Researcher: The target is a bacterial 4Fe-4S ferredoxin-type domain-containing protein: MARYGLLIDVSRCIGCSGCVVGCKNWHGIPGGEEGRIRLQDMTTGVYPQISRWVFPLMCMQCDYPPCVSVCRYQASYVGSDGIVAVDKDKCVGCELCTFACPYGARVMRNGGKVADSCDFCIERIREGVEPYCVSTCPTGAFVFGDIDDPQSEIFKRIKETKARALKKKFRTKPKVFYAGPDGLRDVLG

The starting nanobody, numbered sequentially along its chain, is: QVQLQESGGGLVQAGGSLTLSCAVSGLTFILPVMGWFRQAPGKEREFVAAIKLSTGATYYTDSVKGRFTISRDNAKNTVFLQMNSLKPEDTAVYYCAAAPIVRLSNEFKESWFKYWGQGTQVTVSS

Predicted starting complex, target first:
């Protein structure tokens, strides 16, 4: 059973927003609404020695997801493939999961009626194809795959870059990992 | 019309080296996966090596690991297969191939590759 994760090498990101726009288009998210992926501008260093880069943020697809733990209606769930998702037919719009997520990755849709977040493009994964954001990235900043398979590209790249999860202290065990310059490690916490 | 053209095949002694090239023409977009397959006489065509254009990641069938190297020339839209320490069992027609979609697998199925070259013969004598 594959254990899917995502590596984001921010040193390769050019800030083009192709992943944001493509994700919204593929998932049918209306213009003007917040997408599943957000690009954050990050600045480190002290003037005039300042480094700036773009930090893509989405659902961390945690092994211990607080959003699932607080859901009274079992709308937020972990699938048999380990992917965290929302069953929109069961969601009542209570918003508990948006407060429980320490990464701010969950948003409300349809006028507050239903929760939404990145689901690793589960329908594409079921067809054996990588997530849309990975396919559309022009610089290869995103790598997706089985993080437990030593032969996978993602396993090798996490090891080579010493990629780290965001805010490990939350003990959610994210499956999204970041690689990049030394200043990035301070931001990740 | 996308066309793939192999070159560099020929006769070589066992233990020798050979470099295959695959030139891509007629293309206005980038193919995300390029690779090499081979077909020995009387056998089915088998996967040899692939390269993922976006990240540069390379993949090899077990029998060629450590001996073969796939690479690309970004400027010329050309993919290479450097074959070292050649063995008689490497004798085959080698095909360049390209796939339009990246699949979630370390295995590379022939059916995923839409574009094919005509093949180039490699013969390794003992």
């Amino acid at each position: 059973m594959a254990r899917y994760g995502l590596l984001i090498d921010v040193s390769r990101c050019i800030g083009c927003s192709g992943c944001v726009v493509g994700c919204k288009n593929w998932h049918g998210i209306p213009g003007g609404e917040e997408g599943r992926i957000r690009l954050q501008d990050m600045t480190t260093g002290v003037y005039p020695q300042i480094s700036r880069w773009v930090f893509p943020l989405m659902c961390m697809q945690c092994d211990y997801p607080p959003c699932v733990s607080v859901c009274r209606y079992q709308a937020s769930y972990v699938g048999s493939d380990g992917i965290v998702a929302v069953d929109k037919d069961k969601c009542v719009g209570c918003e508990l999961c948006t407060f429980a997520c320490p990464y701010g990755a969950r948003v409300m849709r349809n006028g507050g009626k239903v929760a939404d977040s990145c689901d690793f493009c589960i329908e594409r994964i079921r067809e054996g194809v990588e997530p849309y954001c990975v396919s559309t990235c022009p610089t290869g900043a995103f790598v997706f795959g089985d993080i437990d398979d030593p032969q996978s590209e993602i396993f090798k790249r996490i090891k080579e870059t010493k990629a780290r999860a965001l805010k490990k202290k939350f003990r959610t065990k994210p499956k999204v990992f970041y690689a990049g310059p030394d200043g990035l490690r301070d931001v990740l916490g | 019309q996308v066309q793939l053209q192999e070159s560099g095949g020929g006769l070589v002694q066992a233990g020798g080296s050979l470099t295959l090239s695959c030139a891509v023409s007629g293309l206005t977009f980038i193919l995300p996966v390029m690779g090499w397959f081979r077909q020995a006489p009387g056998k089915e065509r088998e996967f040899v090596a692939a390269i993922k254009l976006s990240t540069g990641a390379t993949y090899y069938t077990d029998s060629v690991k450590g001996r073969f190297t796939i690479s690309r020339d970004n400027a010329k839209n050309t993919v290479f297969l450097q074959m070292n320490s050649l063995k008689p069992e490497d004798t085959a027609v080698y095909y360049c191939a390209a796939a339009p979609i990246v699949r979630l697998s370390n295995e590379f199925k022939e059916s995923w590759f839409k574009y094919w070259g005509q093949g180039t013969q490699v013969t390794v004598s003992s």

Modeller: All structures and binding effects here are predictions from computer-built interfaces, not measurements.

Researcher: The first step is A to Y at position 57 in the binder's CDR2, where alanine rests against target E153. Gain, loss or no change?

Modeller: A predicted gain, so Y57 enters the parent sequence, the best design so far. Tyrosine keeps the E153 contact and adds a hydrogen bond to target K156. Its ring probably covers surface that alanine cannot reach.

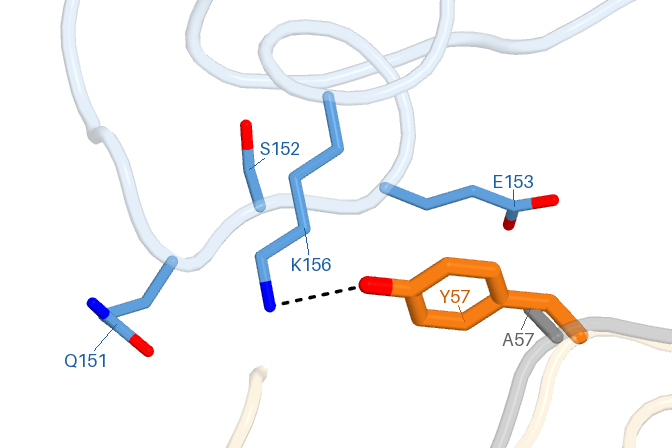
A to Y at position 57 near target E153 and K156, with the old side chain gray, the new one orange and target residues blue. Each close-up shows one of several predicted models, with close polar atoms joined by dashes; some don't hold up in repeat predictions, and the text doesn't count them.

Researcher: Binder K52 forms a salt bridge with target E153. Is K to N at position 52 something I'd regret ordering?

Modeller: Probably; predicted binding gets far worse, and the variant has no reliable placement on the target. A short, neutral amide presumably cannot replace lysine's charge beside this acidic patch.

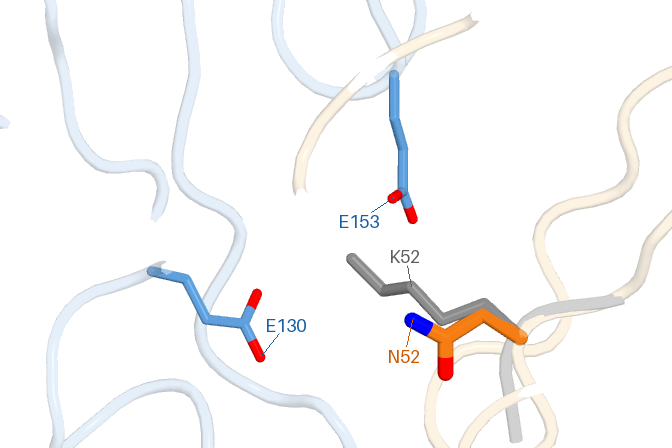
K to N at position 52, overlaid on the parent's pose beside target E130 and E153.

Researcher: Binder S54 only grazes target R12, T139 and G140. Does S to N at position 54 leave binding intact?

Modeller: Yes, essentially untouched in the prediction, so the parent sequence stays. Asparagine hydrogen-bonds to the backbone of target C137 and lies against G140. Binder V102 also gains a backbone hydrogen bond with target E130, and binder L104 meets target Y4, yet these additions bring no clear benefit.

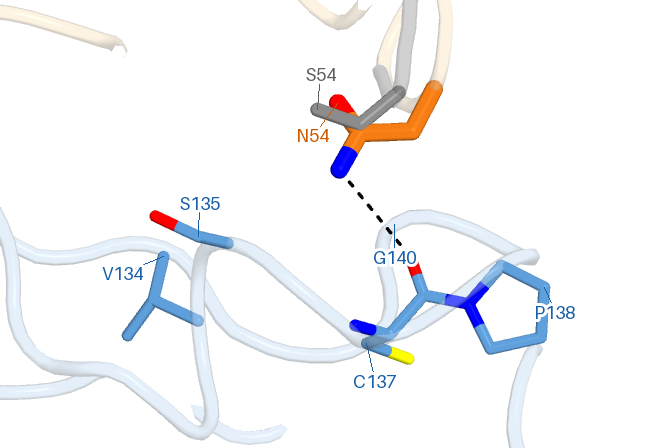
S to N at position 54, with target V134, C137 and G140.

Researcher: Binder Y57 contacts target E153 and K156. Would Y to N at position 57 bind better or worse than the parent sequence?

Modeller: Far worse, by prediction, with no dependable bound arrangement. Asparagine can form hydrogen bonds but lacks the broad ring, which may be what this site needs.

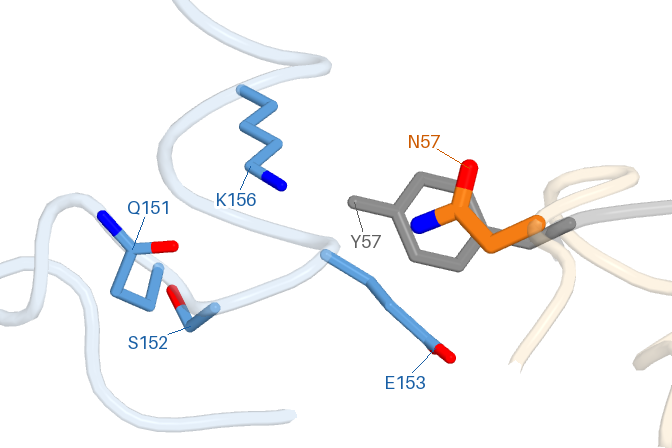
Y to N at position 57, with target Q151, S152, E153 and K156.

Researcher: Following Y to H at position 57, replacing that same tyrosine beside target E153 and K156, how does the binder compare?

Modeller: It is predicted to bind comparably, and Y57 stays. Histidine still leans on E153 but loses the hydrogen bond to K156, suggesting that the ring matters more than that bond.

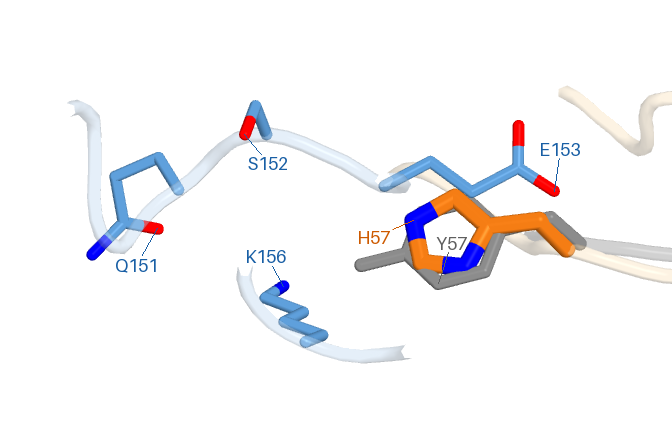
Y to H at position 57, beside target E153 and K156.

Researcher: Binder T55 touches target G140 and hydrogen-bonds to E153. In CDR3, L104 nestles among target I125, G128, V129, E130 and F144. Is T to R at position 55, with L to K at position 104, likely to strengthen binding?

Modeller: No, it is expected to weaken it greatly, and no convincing complex emerges. Lysine may bring charge into a largely hydrophobic site, and arginine may crowd threonine's space, but their effects cannot be separated.

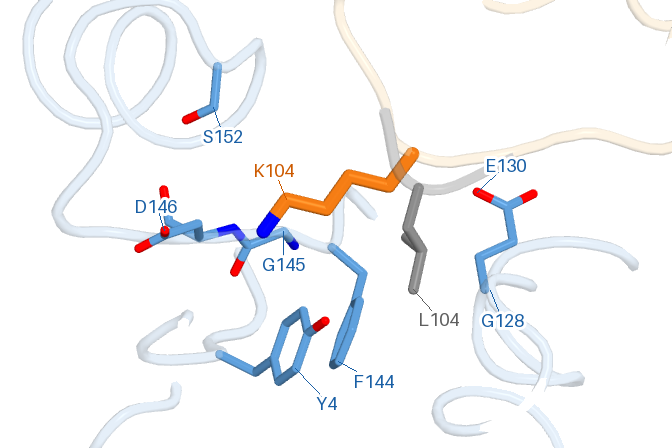
L to K at position 104, overlaid on the parent's pose near target Y4, G128, E130 and F144.

Researcher: Y to G at position 57 removes the side chain that meets target E153 and K156. Gain, loss or no change?

Modeller: A predicted loss. Glycine hardly reaches E153. Binder Y59 picks up a hydrogen bond to that glutamate, apparently too little to make up for the ring.

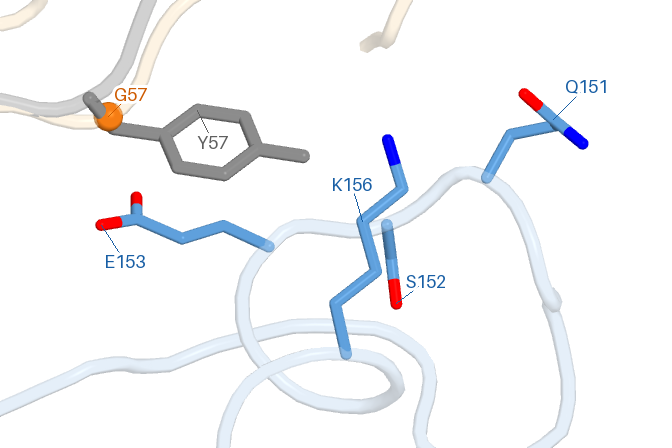
Y to G at position 57, with target E153 and K156.

Researcher: In CDR3, V102 sits against target E130. Would I regret ordering V to I at position 102?

Modeller: Probably; computed binding gets far worse. Isoleucine still sits against E130, so the contacts do not explain the drop. There may be little room for the extra carbon.

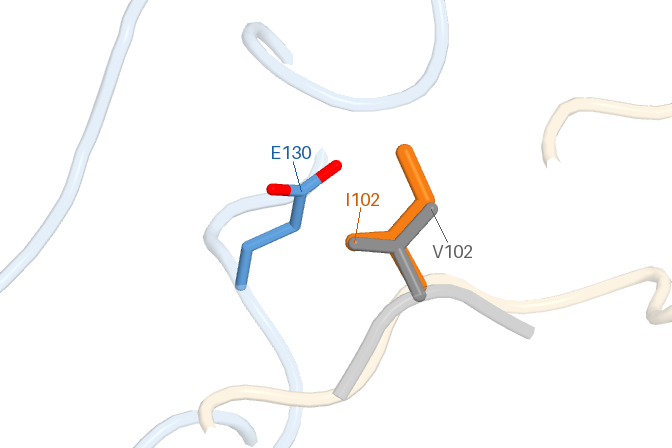
V to I at position 102, beside target E130.

Researcher: Does S to L at position 54, replacing the serine that skims target R12, T139 and G140, leave binding intact?

Modeller: Yes, predicted binding is about the same, and the parent sequence is kept. Leucine touches target P138 and G140, while its backbone hydrogen-bonds to R12. The position seems to accept both polar and greasy neutral residues.

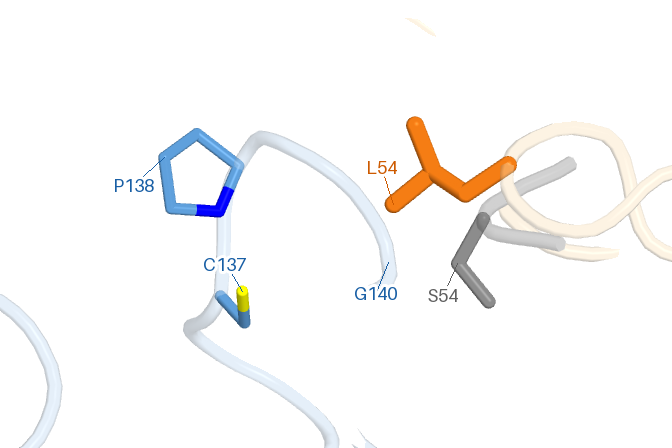
S to L at position 54, with target C137, P138 and G140.

Researcher: Binder N106, in CDR3, hydrogen-bonds to target D149 and touches Q151. Would N to T at position 106 bind better or worse when paired with Y to G at position 57, beside target E153 and K156?

Modeller: Worse than the parent sequence, as modelled. Threonine touches target Q151 and S152 without the D149 bond, and glycine only brushes E153. Binder K65 gains a hydrogen bond to target Q151, and binder L104 reaches target Y4. G57 alone gives a similar loss, so it could account for this one.

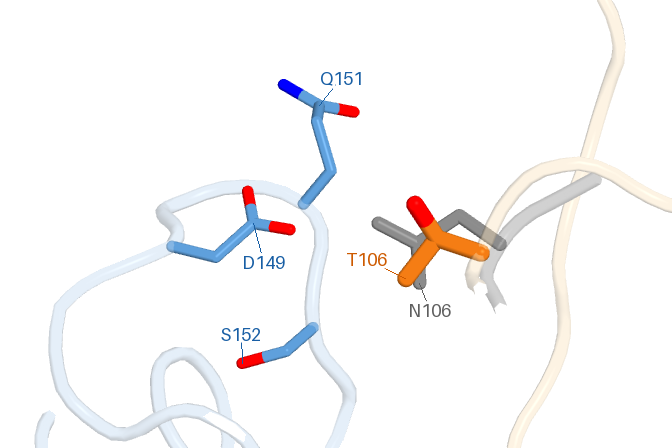
N to T at position 106, with target D149, Q151 and S152.

Researcher: Following T to H at position 55, which contacts target G140 and E153, and N to Q at position 106, which contacts target D149 and Q151, how does the binder compare?

Modeller: It is predicted to bind far worse, and its placement is uncertain. Both side chains grow, possibly disrupting closely fitted hydrogen bonds, but neither can be blamed individually.

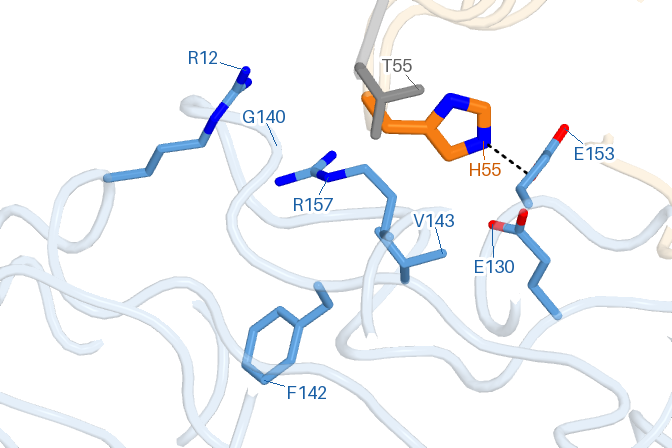
T to H at position 55, with target R12, E130, G140 and E153.

Researcher: Is V to I at position 102, against target E130, likely to strengthen binding alongside N to T at position 106, against target D149 and Q151?

Modeller: No, predicted binding falls sharply, with no trustworthy bound structure. I102 alone also fares very poorly, making it the likelier cause.

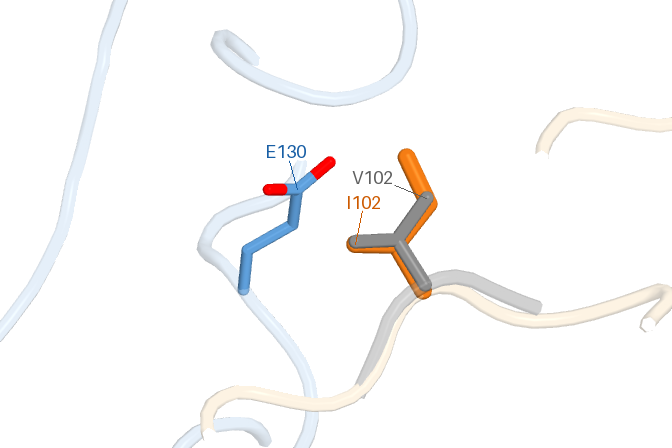
V to I at position 102, shown with target E130.

Researcher: This step combines S to N at position 54, lightly touching target R12, T139 and G140, with I to E at position 101, where CDR3 rests on target V129. Gain, loss or no change?

Modeller: A predicted gain, and both substitutions join the parent sequence. E101 keeps the V129 contact and forms a salt bridge with target R124. N54 touches target G140 and hydrogen-bonds to the backbones of V134 and C137. Binder K52 and L104 settle against target E153 and Y4 respectively, and binder V102 adds a backbone hydrogen bond with target E130. Since N54 alone is neutral, the new charge pair is the likelier source, though the two may cooperate.

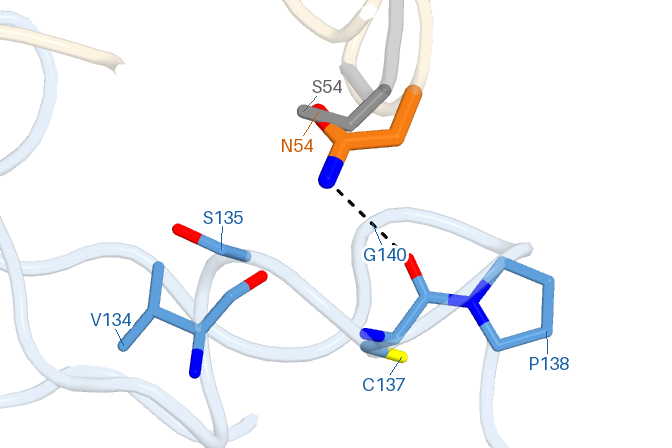
S to N at position 54, with target V134, S135, C137, P138 and G140.

Researcher: Binder N54 now bonds to the target backbone, and binder E101 pairs with target R124. Would I regret ordering N to D at position 54 with E to D at position 101?

Modeller: Probably; predicted binding is far worse, without a settled docking arrangement. Aspartate's side chain cannot donate hydrogen bonds to backbone carbonyls as asparagine's can, and at 101 it may fall short of R124. Either could be responsible.

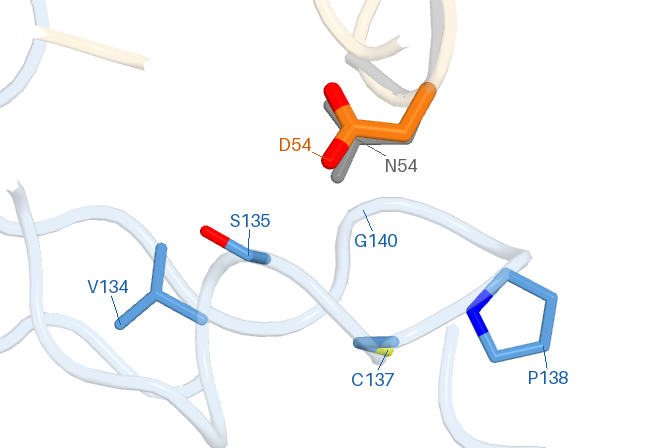
N to D at position 54, overlaid on the parent's pose near target V134, C137 and G140.

Researcher: In CDR1, V33 makes no consistent contact with the target. Does V to L at position 33 leave binding intact?

Modeller: Yes, and it improves predicted binding, so L33 is carried forward. Leucine makes no consistent contact either, leaving the gain unexplained by contacts. It might help support the binding loops.

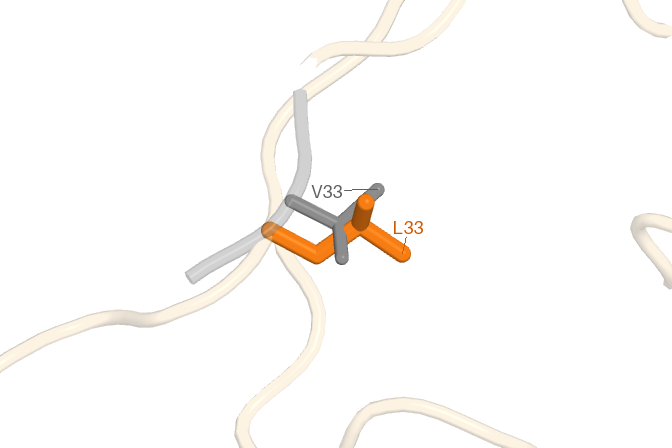
V to L at position 33, with no target residue close enough to draw.

Researcher: In CDR1, I30 just brushes target T136 and P138. Would I to T at position 30 bind better or worse when combined with Y to G at position 57, next to target E153 and K156?

Modeller: Far worse than the parent sequence, by prediction. T30 has no stable target contact, and G57 scarcely meets E153. The salt bridge from binder E101 to target R124 disappears, and binder R72 approaches the similarly charged target R12. Losing the ring probably contributes, while threonine's share is unclear.

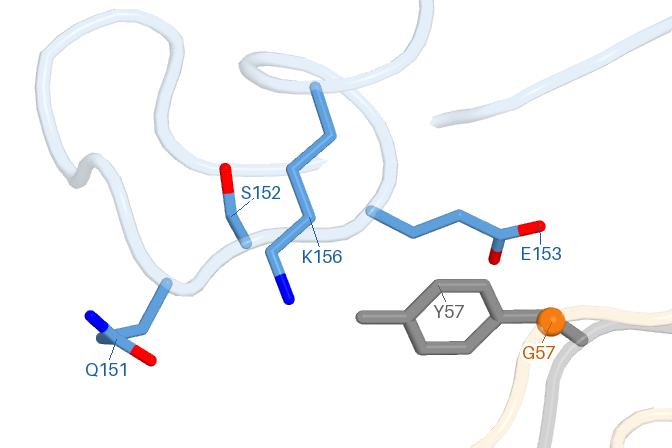
Y to G at position 57, with target Q151, S152, E153 and K156.

Researcher: In CDR3, E107 has no lasting contact with the target. Following E to R at position 107, how does the binder compare?

Modeller: It is expected to bind comparably, so E107 stays. Arginine does not engage the target either, which is probably why the charge reversal matters little.

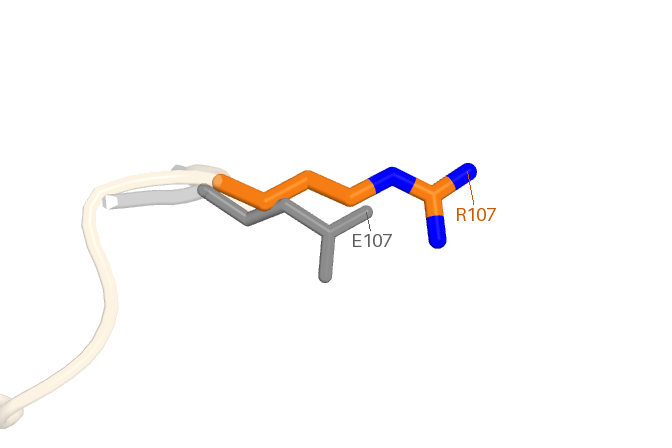
E to R at position 107, with no target residue near enough to show.

Researcher: Which design comes out best overall?

Modeller: The one carrying L33, N54, Y57 and E101. It has a confidently modelled interface and is predicted to bind far better than the start: QVQLQESGGGLVQAGGSLTLSCAVSGLTFILPLMGWFRQAPGKEREFVAAIKLNTGYTYYTDSVKGRFTISRDNAKNTVFLQMNSLKPEDTAVYYCAAAPEVRLSNEFKESWFKYWGQGTQVTVSS

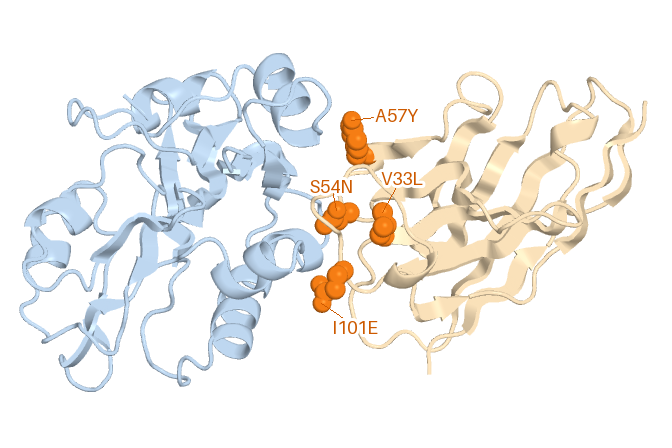
The final complex, with the target pale blue, the binder pale orange and side chains that differ from the start as orange spheres.

Researcher: What does this target want from a binder?

Modeller: The predictions favor an interface shared between CDR2 and CDR3. In CDR2, that means positive K52 pairing with target E130 and E153, small polar T55 hydrogen-bonding to E153, and a tyrosine or histidine ring at 57 against that same glutamate. Position 54 accepts serine, leucine or asparagine, with asparagine bonding to the target backbone.

In CDR3, they favor glutamate at 101 to reach target R124, valine at 102 against target E130, R103 bonding to the backbone of target E127, and hydrophobic L104 among target Y4, I125, V129 and F144. Leucine is also preferred at binder position 33, despite lacking steady target contact.

They argue against asparagine at 52, losing the ring at 57 and isoleucine at 102. Bulky residues at 55, lysine at 104 and aspartate at 54 or 101 also look risky, though that evidence comes only from paired substitutions.